Client: A lone proline sits in a loop of this site on bacterial glutamate racemase, near helices bearing leucines and an isoleucine. I have a nanobody design against it.

The target is: MKIGVFDSGHGGVTVLREALLMLPQEDYIYFADTLHVPYGEKSKEELKEYIMDAVDFLRNKGIKALIVACNTATSVAIKELRQKYDFPIIGMEPAVKPAIQNGGGKRVMVFATPLTLKEEKFHHLITQVDKNNIVDYLALPELVTFAENLEFSEGAIIPYLREKLSIFDISQYSTVVLGCTHFPLFKDSFEKVFSQATKIIDGSHGTVKRLIDVLEENNIMGGGNGKIEYYSSGGSKEDAHKFSNCLIRATSI

The starting nanobody, numbered sequentially along its chain, is: QVQLQESGGGLVQPGGSLTLSCAASGYTDGALTMGWFRQAPGKENEGVAAINIVGSRITYADSVKGRFTISRDNAKDTVYLRMNSLKPEDTAIYYCASGSTVSRDADDYEYWGQGTQVTVSS

Here is the predicted structure of the unmutated complex.
Amino acid sequence: MKIGVFDSGHGGVTVLREALLMLPQEDYIYFADTLHVPYGEKSKEELKEYIMDAVDFLRNKGIKALIVACNTATSVAIKELRQKYDFPIIGMEPAVKPAIQNGGGKRVMVFATPLTLKEEKFHHLITQVDKNNIVDYLALPELVTFAENLEFSEGAIIPYLREKLSIFDISQYSTVVLGCTHFPLFKDSFEKVFSQATKIIDGSHGTVKRLIDVLEENNIMGGGNGKIEYYSSGGSKEDAHKFSNCLIRATSI
Amino acid sequence: QVQLQESGGGLVQPGGSLTLSCAASGYTDGALTMGWFRQAPGKENEGVAAINIVGSRITYADSVKGRFTISRDNAKDTVYLRMNSLKPEDTAIYYCASGSTVSRDADDYEYWGQGTQVTVSS
Repeated sequence: MKIGVFDSGHGGVTVLREALLMLPQEDYIYFADTLHVPYGEKSKEELKEYIMDAVDFLRNKGIKALIVACNTATSVAIKELRQKYDFPIIGMEPAVKPAIQNGGGKRVMVFATPLTLKEEKFHHLITQVDKNNIVDYLALPELVTFAENLEFSEGAIIPYLREKLSIFDISQYSTVVLGCTHFPLFKDSFEKVFSQATKIIDGSHGTVKRLIDVLEENNIMGGGNGKIEYYSSGGSKEDAHKFSNCLIRATSI
Repeated sequence: QVQLQESGGGLVQPGGSLTLSCAASGYTDGALTMGWFRQAPGKENEGVAAINIVGSRITYADSVKGRFTISRDNAKDTVYLRMNSLKPEDTAIYYCASGSTVSRDADDYEYWGQGTQVTVSS
């Protein structure tokens, strides 16, 4: 049986890359909800229906575990998904907590989607972990659109980032958290905008570590050959082209 | 459309070395596993080596283990087959292919290059 990987679009390849590295003996099925991407600017109520439909599709394909490889979908629906389905469901691990704990008291910048930043769960987490008020936030919804259009060029991305960051003193940040699974596709541009000393992290590695623990606890690890299957709600060859190019991109930077 | 272009073939003496390259472009449908196959005159196509997208899963034919190394550089969209200690039996047209499964079975591969000739002879 396969591990399901769900994302609103093609950002979940950044989690799939980590899974392929850490679990090479597993088979994967990836689902992109390309009819409804981007998620980060939609209402929570709309998204819950879309997410349930996508997970039903993956369930009907016979998955043994699911990664919700979307920070927005995790924040909106992970509780309801776990209540409805009987296979293990792993959401995106937040990276902001280790960023604060390991940053030496220096400031942390969190990039995410607008919906993720508005979620009560996100604010509750920040209240618990950011006692010294050292975390700043910035929504970067246009990066999702750039990634879904395969626009990764520095000529487009660096000016966008610099404009969004223009009101911040970026020299004060020791750690940058990429709080959307699309954003690590731009890690090279983030590295050029921030200093070489700035750590740029995301939740993908921690998420796959949690997946490993869950697979071990349930005795369902292994039995695959590294097979990757792709499906999208749009069902087009253009969607599959985007998947392939995003995964190549994720493995190249 | 996935397009695969092999290069690096040629004539080499027994015991020599060659490195084959496969330039890949136009990826569709997630066929990102890469394999090398070879076909000698009058023989069936033989799977030589395969590698997944991240390089974490690799397989080799028993006849080439220890002599051949498959690798990939995704920033250059290129897959390599470094062939050392070449034998006359390695003489074949070498094809690169892409598919969804790390396999030496040609039926698991959807897209194929045109091939490059390797000749091992005195």

Consultant: The structures and binding effects here are all calculated estimates that only experiments could confirm. Each trial makes one mutation in the nanobody and is compared with the parent, the best design so far.

Client: What does p.Ile53Thr in CDR2 do?

Consultant: It ranks far worse. Ile53 rests against the target's helical Leu247 and Ile248, and with threonine no reliable binding arrangement is predicted. A shorter side chain with a hydroxyl probably suits that greasy patch poorly.

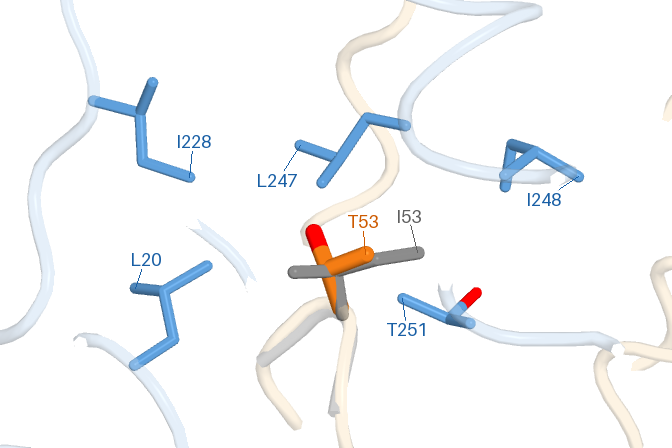
p.Ile53Thr laid onto the parent's pose near the target's Leu247 and Ile248, with the old side chain gray, the new one orange and target residues blue. These views use one predicted model apiece and draw its polar contacts as dashes; the description keeps to bonds found in a majority of the models.

Client: And p.Ala31Val in CDR1?

Consultant: That comes out behind in the prediction. Ala31 only grazes the target's Ser244, and valine makes no consistent contact. The binder's Leu32 also loses Ser244, and its Ile53 loses Ile248, so the branched side chain may nudge its neighbours out of place.

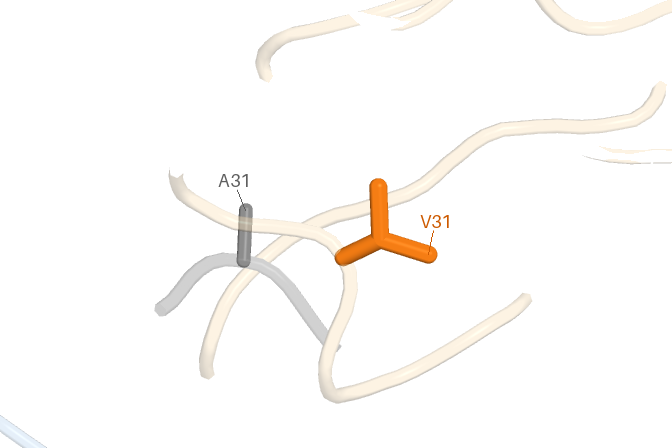
p.Ala31Val, with no target residue close enough to be drawn.

Client: How about p.Val54Phe in CDR2?

Consultant: It is far inferior by the score. Val54 nestles against Leu20 and Leu21 on a target helix, whereas the phenylalanine variant has no trustworthy placement. The ring keeps the nonpolar character but is probably too large.

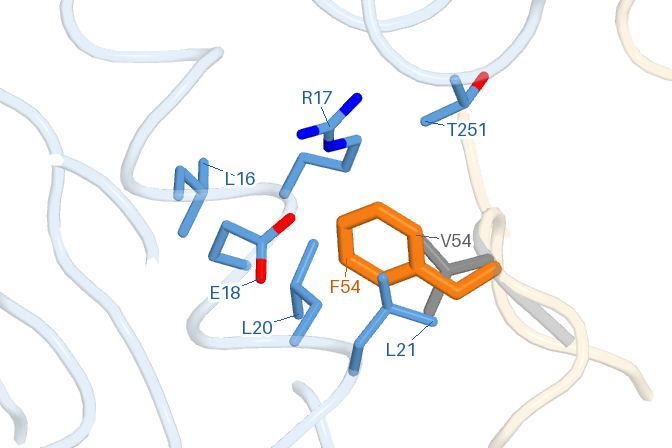
p.Val54Phe laid onto the parent's pose, with target residues including Arg17, Leu20 and Leu21.

Client: What about p.Val54Gly?

Consultant: This also ranks far worse. Glycine leaves no side chain to meet the two target leucines, and the model cannot settle on a complex. Together, the two trials suggest that this spot needs a compact hydrophobic group.

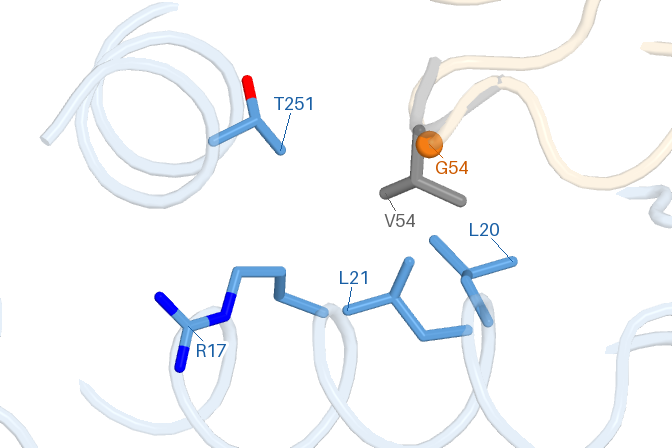
p.Val54Gly laid onto the parent's pose beside the target's Arg17, Leu20, Leu21 and Thr251.

Client: How does p.Leu32Trp in CDR1 fare?

Consultant: It is predicted to diminish binding. Leu32 lies against the target's Ser244, Leu247 and Ile248. Tryptophan gives up Ile248, reaches Ile228 and Phe243, and hydrogen-bonds to Ser244, as does the backbone of the binder's Thr28. However, two backbone hydrogen bonds disappear: the binder's Tyr27 to the target's His241, and its Ser100 to Ile228. The bulky ring seems to gain contacts by displacing more useful ones.

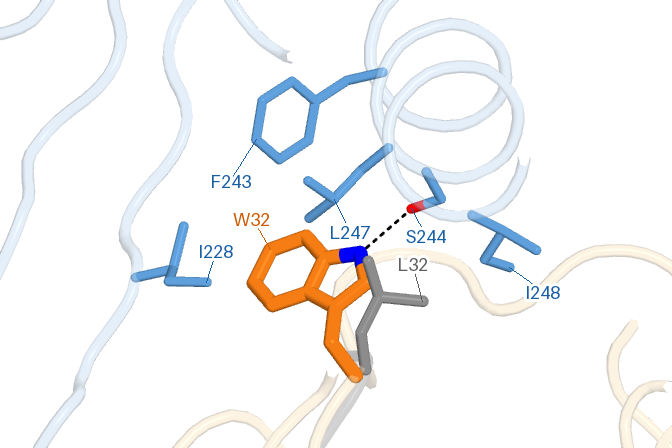
p.Leu32Trp among the target's Ile228, Phe243, Ser244, Leu247 and Ile248.

Client: And p.Tyr27Arg, also in CDR1?

Consultant: The prediction puts it far behind. Tyr27 leans on the target's Ser244 and Ile248 while its backbone bonds to His241. With arginine, the docking becomes uncertain. A flexible, charged chain probably cannot replace a flat ring against this helix.

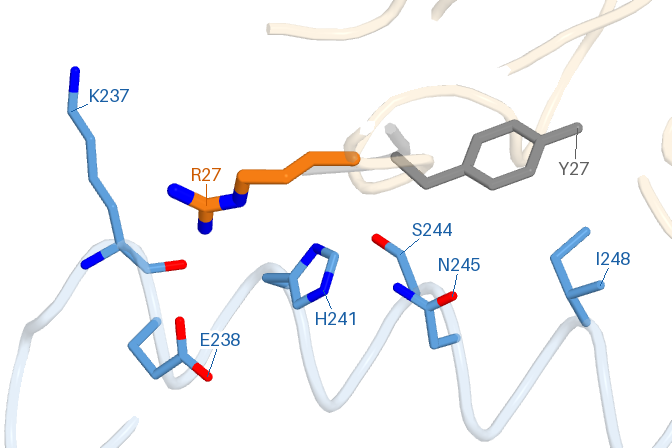
p.Tyr27Arg laid onto the parent's pose, with target residues including His241, Ser244 and Ile248.

Client: What happens with p.Arg57Tyr in CDR2?

Consultant: It ranks better and becomes the parent. Arg57 hydrogen-bonds to Gln25 and Asn225 in the target's loops. Tyrosine drops those bonds but lies against both residues and adds Pro24, although the binder's Ile53 loses touch with Ile248. Exposed hydrogen bonds compete with water, so covering the nonpolar proline may be worth more.

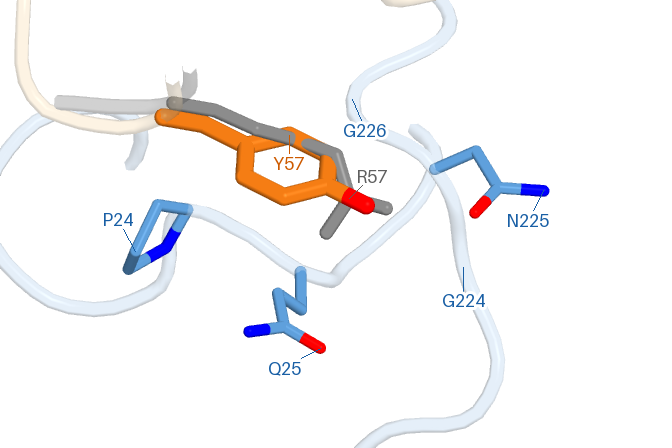
p.Arg57Tyr with target loop residues including Pro24, Gln25 and Asn225.

Client: Next door, what about p.Ser56Gly?

Consultant: By the score, it is far inferior. Ser56 hydrogen-bonds to the backbone of the target's Leu20 and touches Leu21 and Pro24. The glycine variant finds no dependable fit, plausibly because the anchoring hydroxyl is gone and the loop is more flexible.

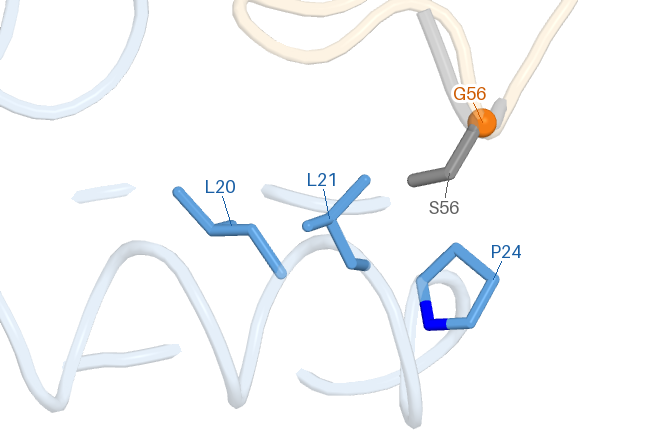
p.Ser56Gly beside the target's Leu20, Leu21 and Pro24.

Client: And p.Gly30Ser in CDR1?

Consultant: That ranks far worse. The Gly30 backbone hydrogen-bonds to the target's Ser244, which serine merely brushes. The binder's Leu32 loses Ser244 and Ile248, and its Val102 loses a backbone bond to the target's Asn225. Glycine may permit a loop shape that a side chain disturbs.

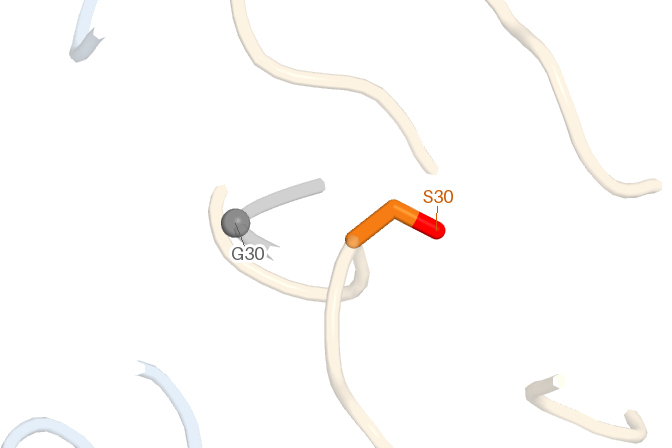
p.Gly30Ser with the old binder laid onto the new pose and no target residue close enough to be drawn.

Client: Back in CDR2, what does p.Ser56Arg do?

Consultant: It comes out far behind in the prediction. The serine's bond to the target's Leu20 gives way to a complex that cannot be modelled with confidence. Arginine can donate hydrogen bonds but is probably too long here. Given the glycine result, a small polar side chain looks the best fit.

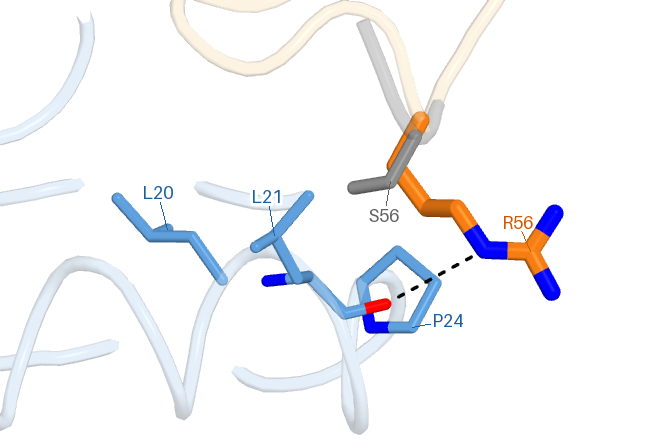
p.Ser56Arg beside the target's Leu20, Leu21 and Pro24.

Client: What about p.Ser100Lys in CDR3?

Consultant: It is predicted to boost binding, so the parent now carries Tyr57 and Lys100. Serine and lysine both make a backbone-to-backbone hydrogen bond with Ile228 on a target strand, and the binder's Ser56 loses its contact with Pro24. These contacts do not explain the gain.

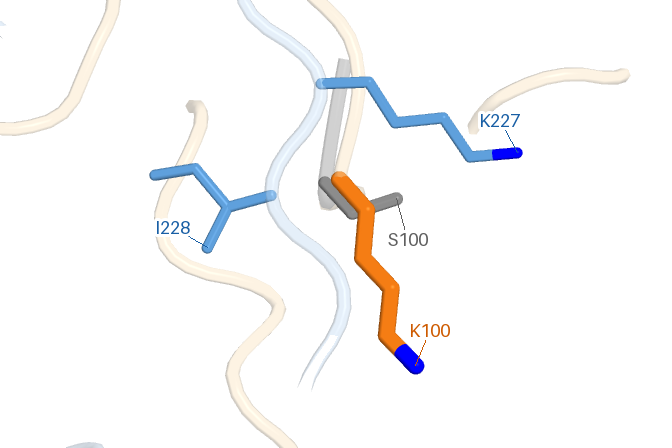
p.Ser100Lys next to the target's Lys227 and Ile228.

Client: How does p.Ile53Thr behave in this parent?

Consultant: Again it ranks far worse. Ile53 now touches only the target's Leu247, yet threonine still leaves the binder without a convincing position. Even this reduced contact appears to need a hydrophobic side chain.

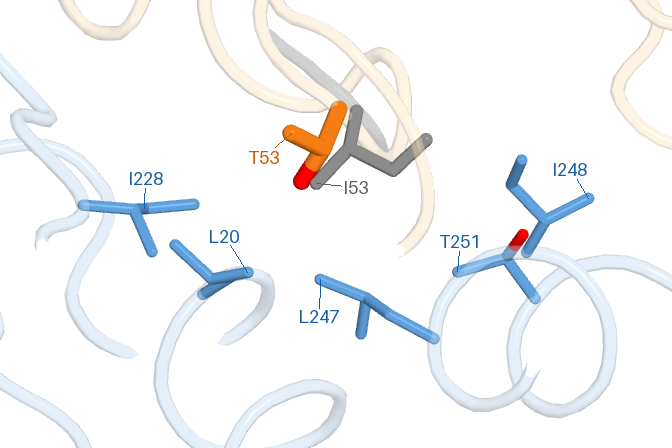
p.Ile53Thr laid onto the parent's pose, with target residues including Leu20, Leu247 and Ile248.

Client: And p.Ser56Gly in the same background?

Consultant: It is far inferior by the score here too. The bond to the target's Leu20 backbone goes, and glycine only skims Pro24. The binder's Lys100 also loses its bond to Ile228, which suggests that the serine helps seat the whole nanobody.

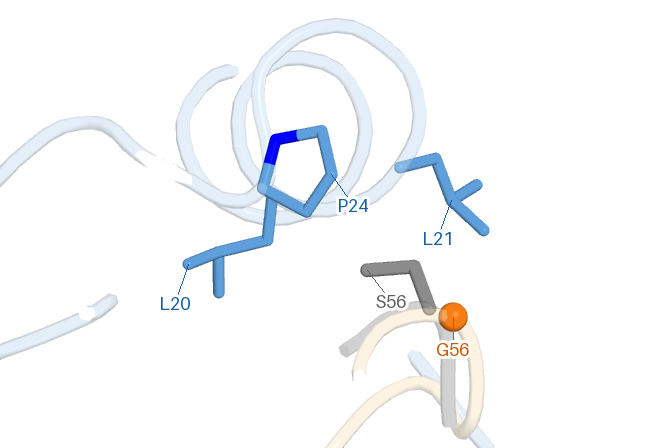
p.Ser56Gly in the Lys100 background, near the target's Leu20, Leu21 and Pro24.

Client: What does p.Lys100Trp do in CDR3?

Consultant: The prediction places it behind the parent. Tryptophan keeps the backbone bond to the target's Ile228 and adds no contact. All three residues tried here make that bond, so it cannot account for their order.

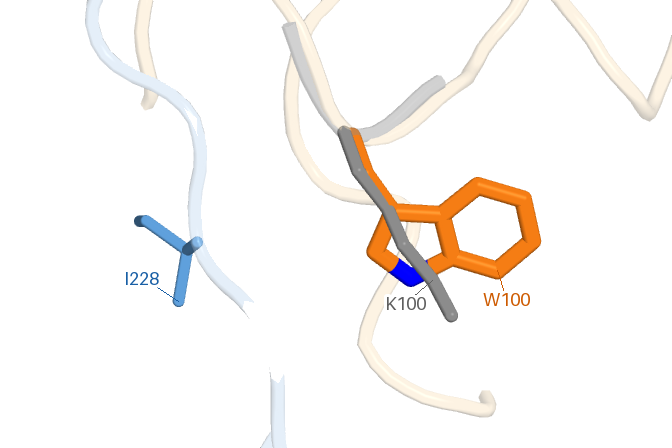
p.Lys100Trp next to the target's Ile228.

Client: How about p.Tyr57Leu in CDR2?

Consultant: It is superior by the score and is carried forward. Leucine retains tyrosine's contacts with the target's Pro24 and Asn225 and lets go of Gln25. Across arginine, tyrosine and leucine, the trend suggests that a snug nonpolar fit by the proline matters more than polar bonds or reach.

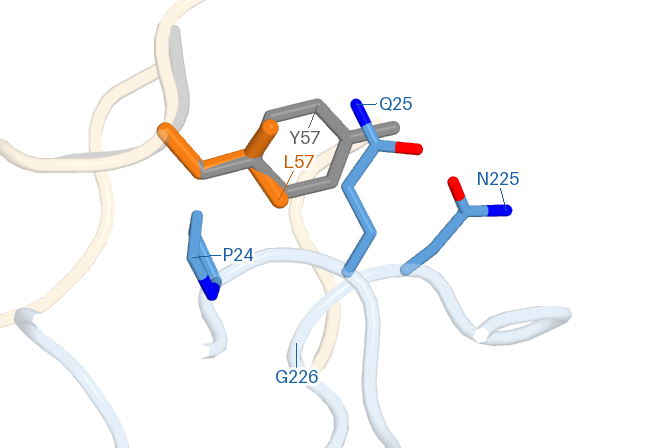
p.Tyr57Leu with the target's Pro24, Gln25, Asn225 and Gly226.

Client: And p.Val102Tyr in CDR3?

Consultant: It ranks worse. Val102 pairs backbone to backbone with the target's Asn225, while tyrosine hardly meets that residue. The binder's Leu57 also loses Asn225, and its Lys100 loses the bond to Ile228. The larger ring probably pulls CDR3 out of alignment.

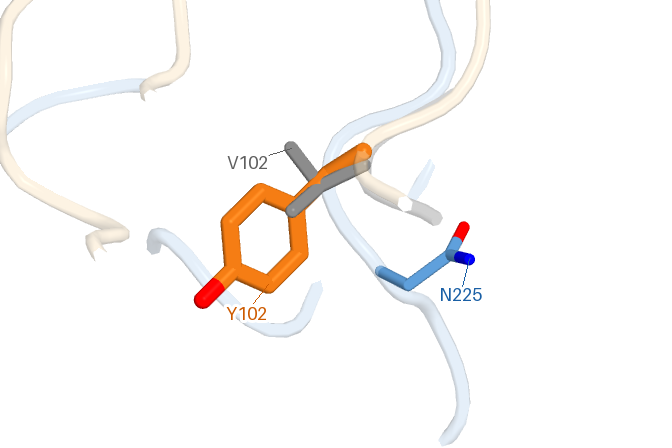
p.Val102Tyr beside the target's Asn225.

Client: Which design is best overall?

Consultant: The one carrying p.Arg57Leu, reached through tyrosine, and p.Ser100Lys. It ranks far better than the starting design, and its interface is predicted with confidence.

Its sequence is: QVQLQESGGGLVQPGGSLTLSCAASGYTDGALTMGWFRQAPGKENEGVAAINIVGSLITYADSVKGRFTISRDNAKDTVYLRMNSLKPEDTAIYYCASGKTVSRDADDYEYWGQGTQVTVSS

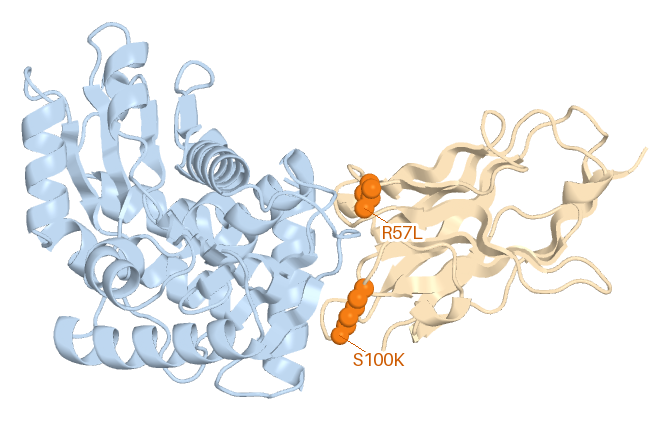
The whole final complex, with the target pale blue, the binder pale orange and the side chains that differ from the start as orange spheres.

Client: So what does this target want from a binder?

Consultant: The predictions favor well-sized hydrophobic side chains on its helices. The binder's Leu32 and Ile53 cover the target's Leu247 and Ile248, its Tyr27 ring lies on Ile248, and its Val54 meets Leu20 and Leu21. Beside the target's Pro24, leucine is the preferred residue tried at binder position 57.

They also favor a surrounding set of hydrogen bonds. The binder's small Ser56 reaches the target's Leu20 backbone, while the backbones of its Tyr27, Gly30, Lys100 and Val102 bond to the target's His241, Ser244, Ile228 and Asn225, respectively. Lysine is preferred at 100 for reasons the contacts leave open. The framework's Asn74 and Ala75 bond to the end of the target helix at Thr251 and Ser252, though no trial tests them.

In the binder, the predictions argue against large aromatics at 32, 54, 100 and 102, threonine at 53, arginine at 27 or 56, glycine at 54 or 56, and enlarging Gly30 or Ala31.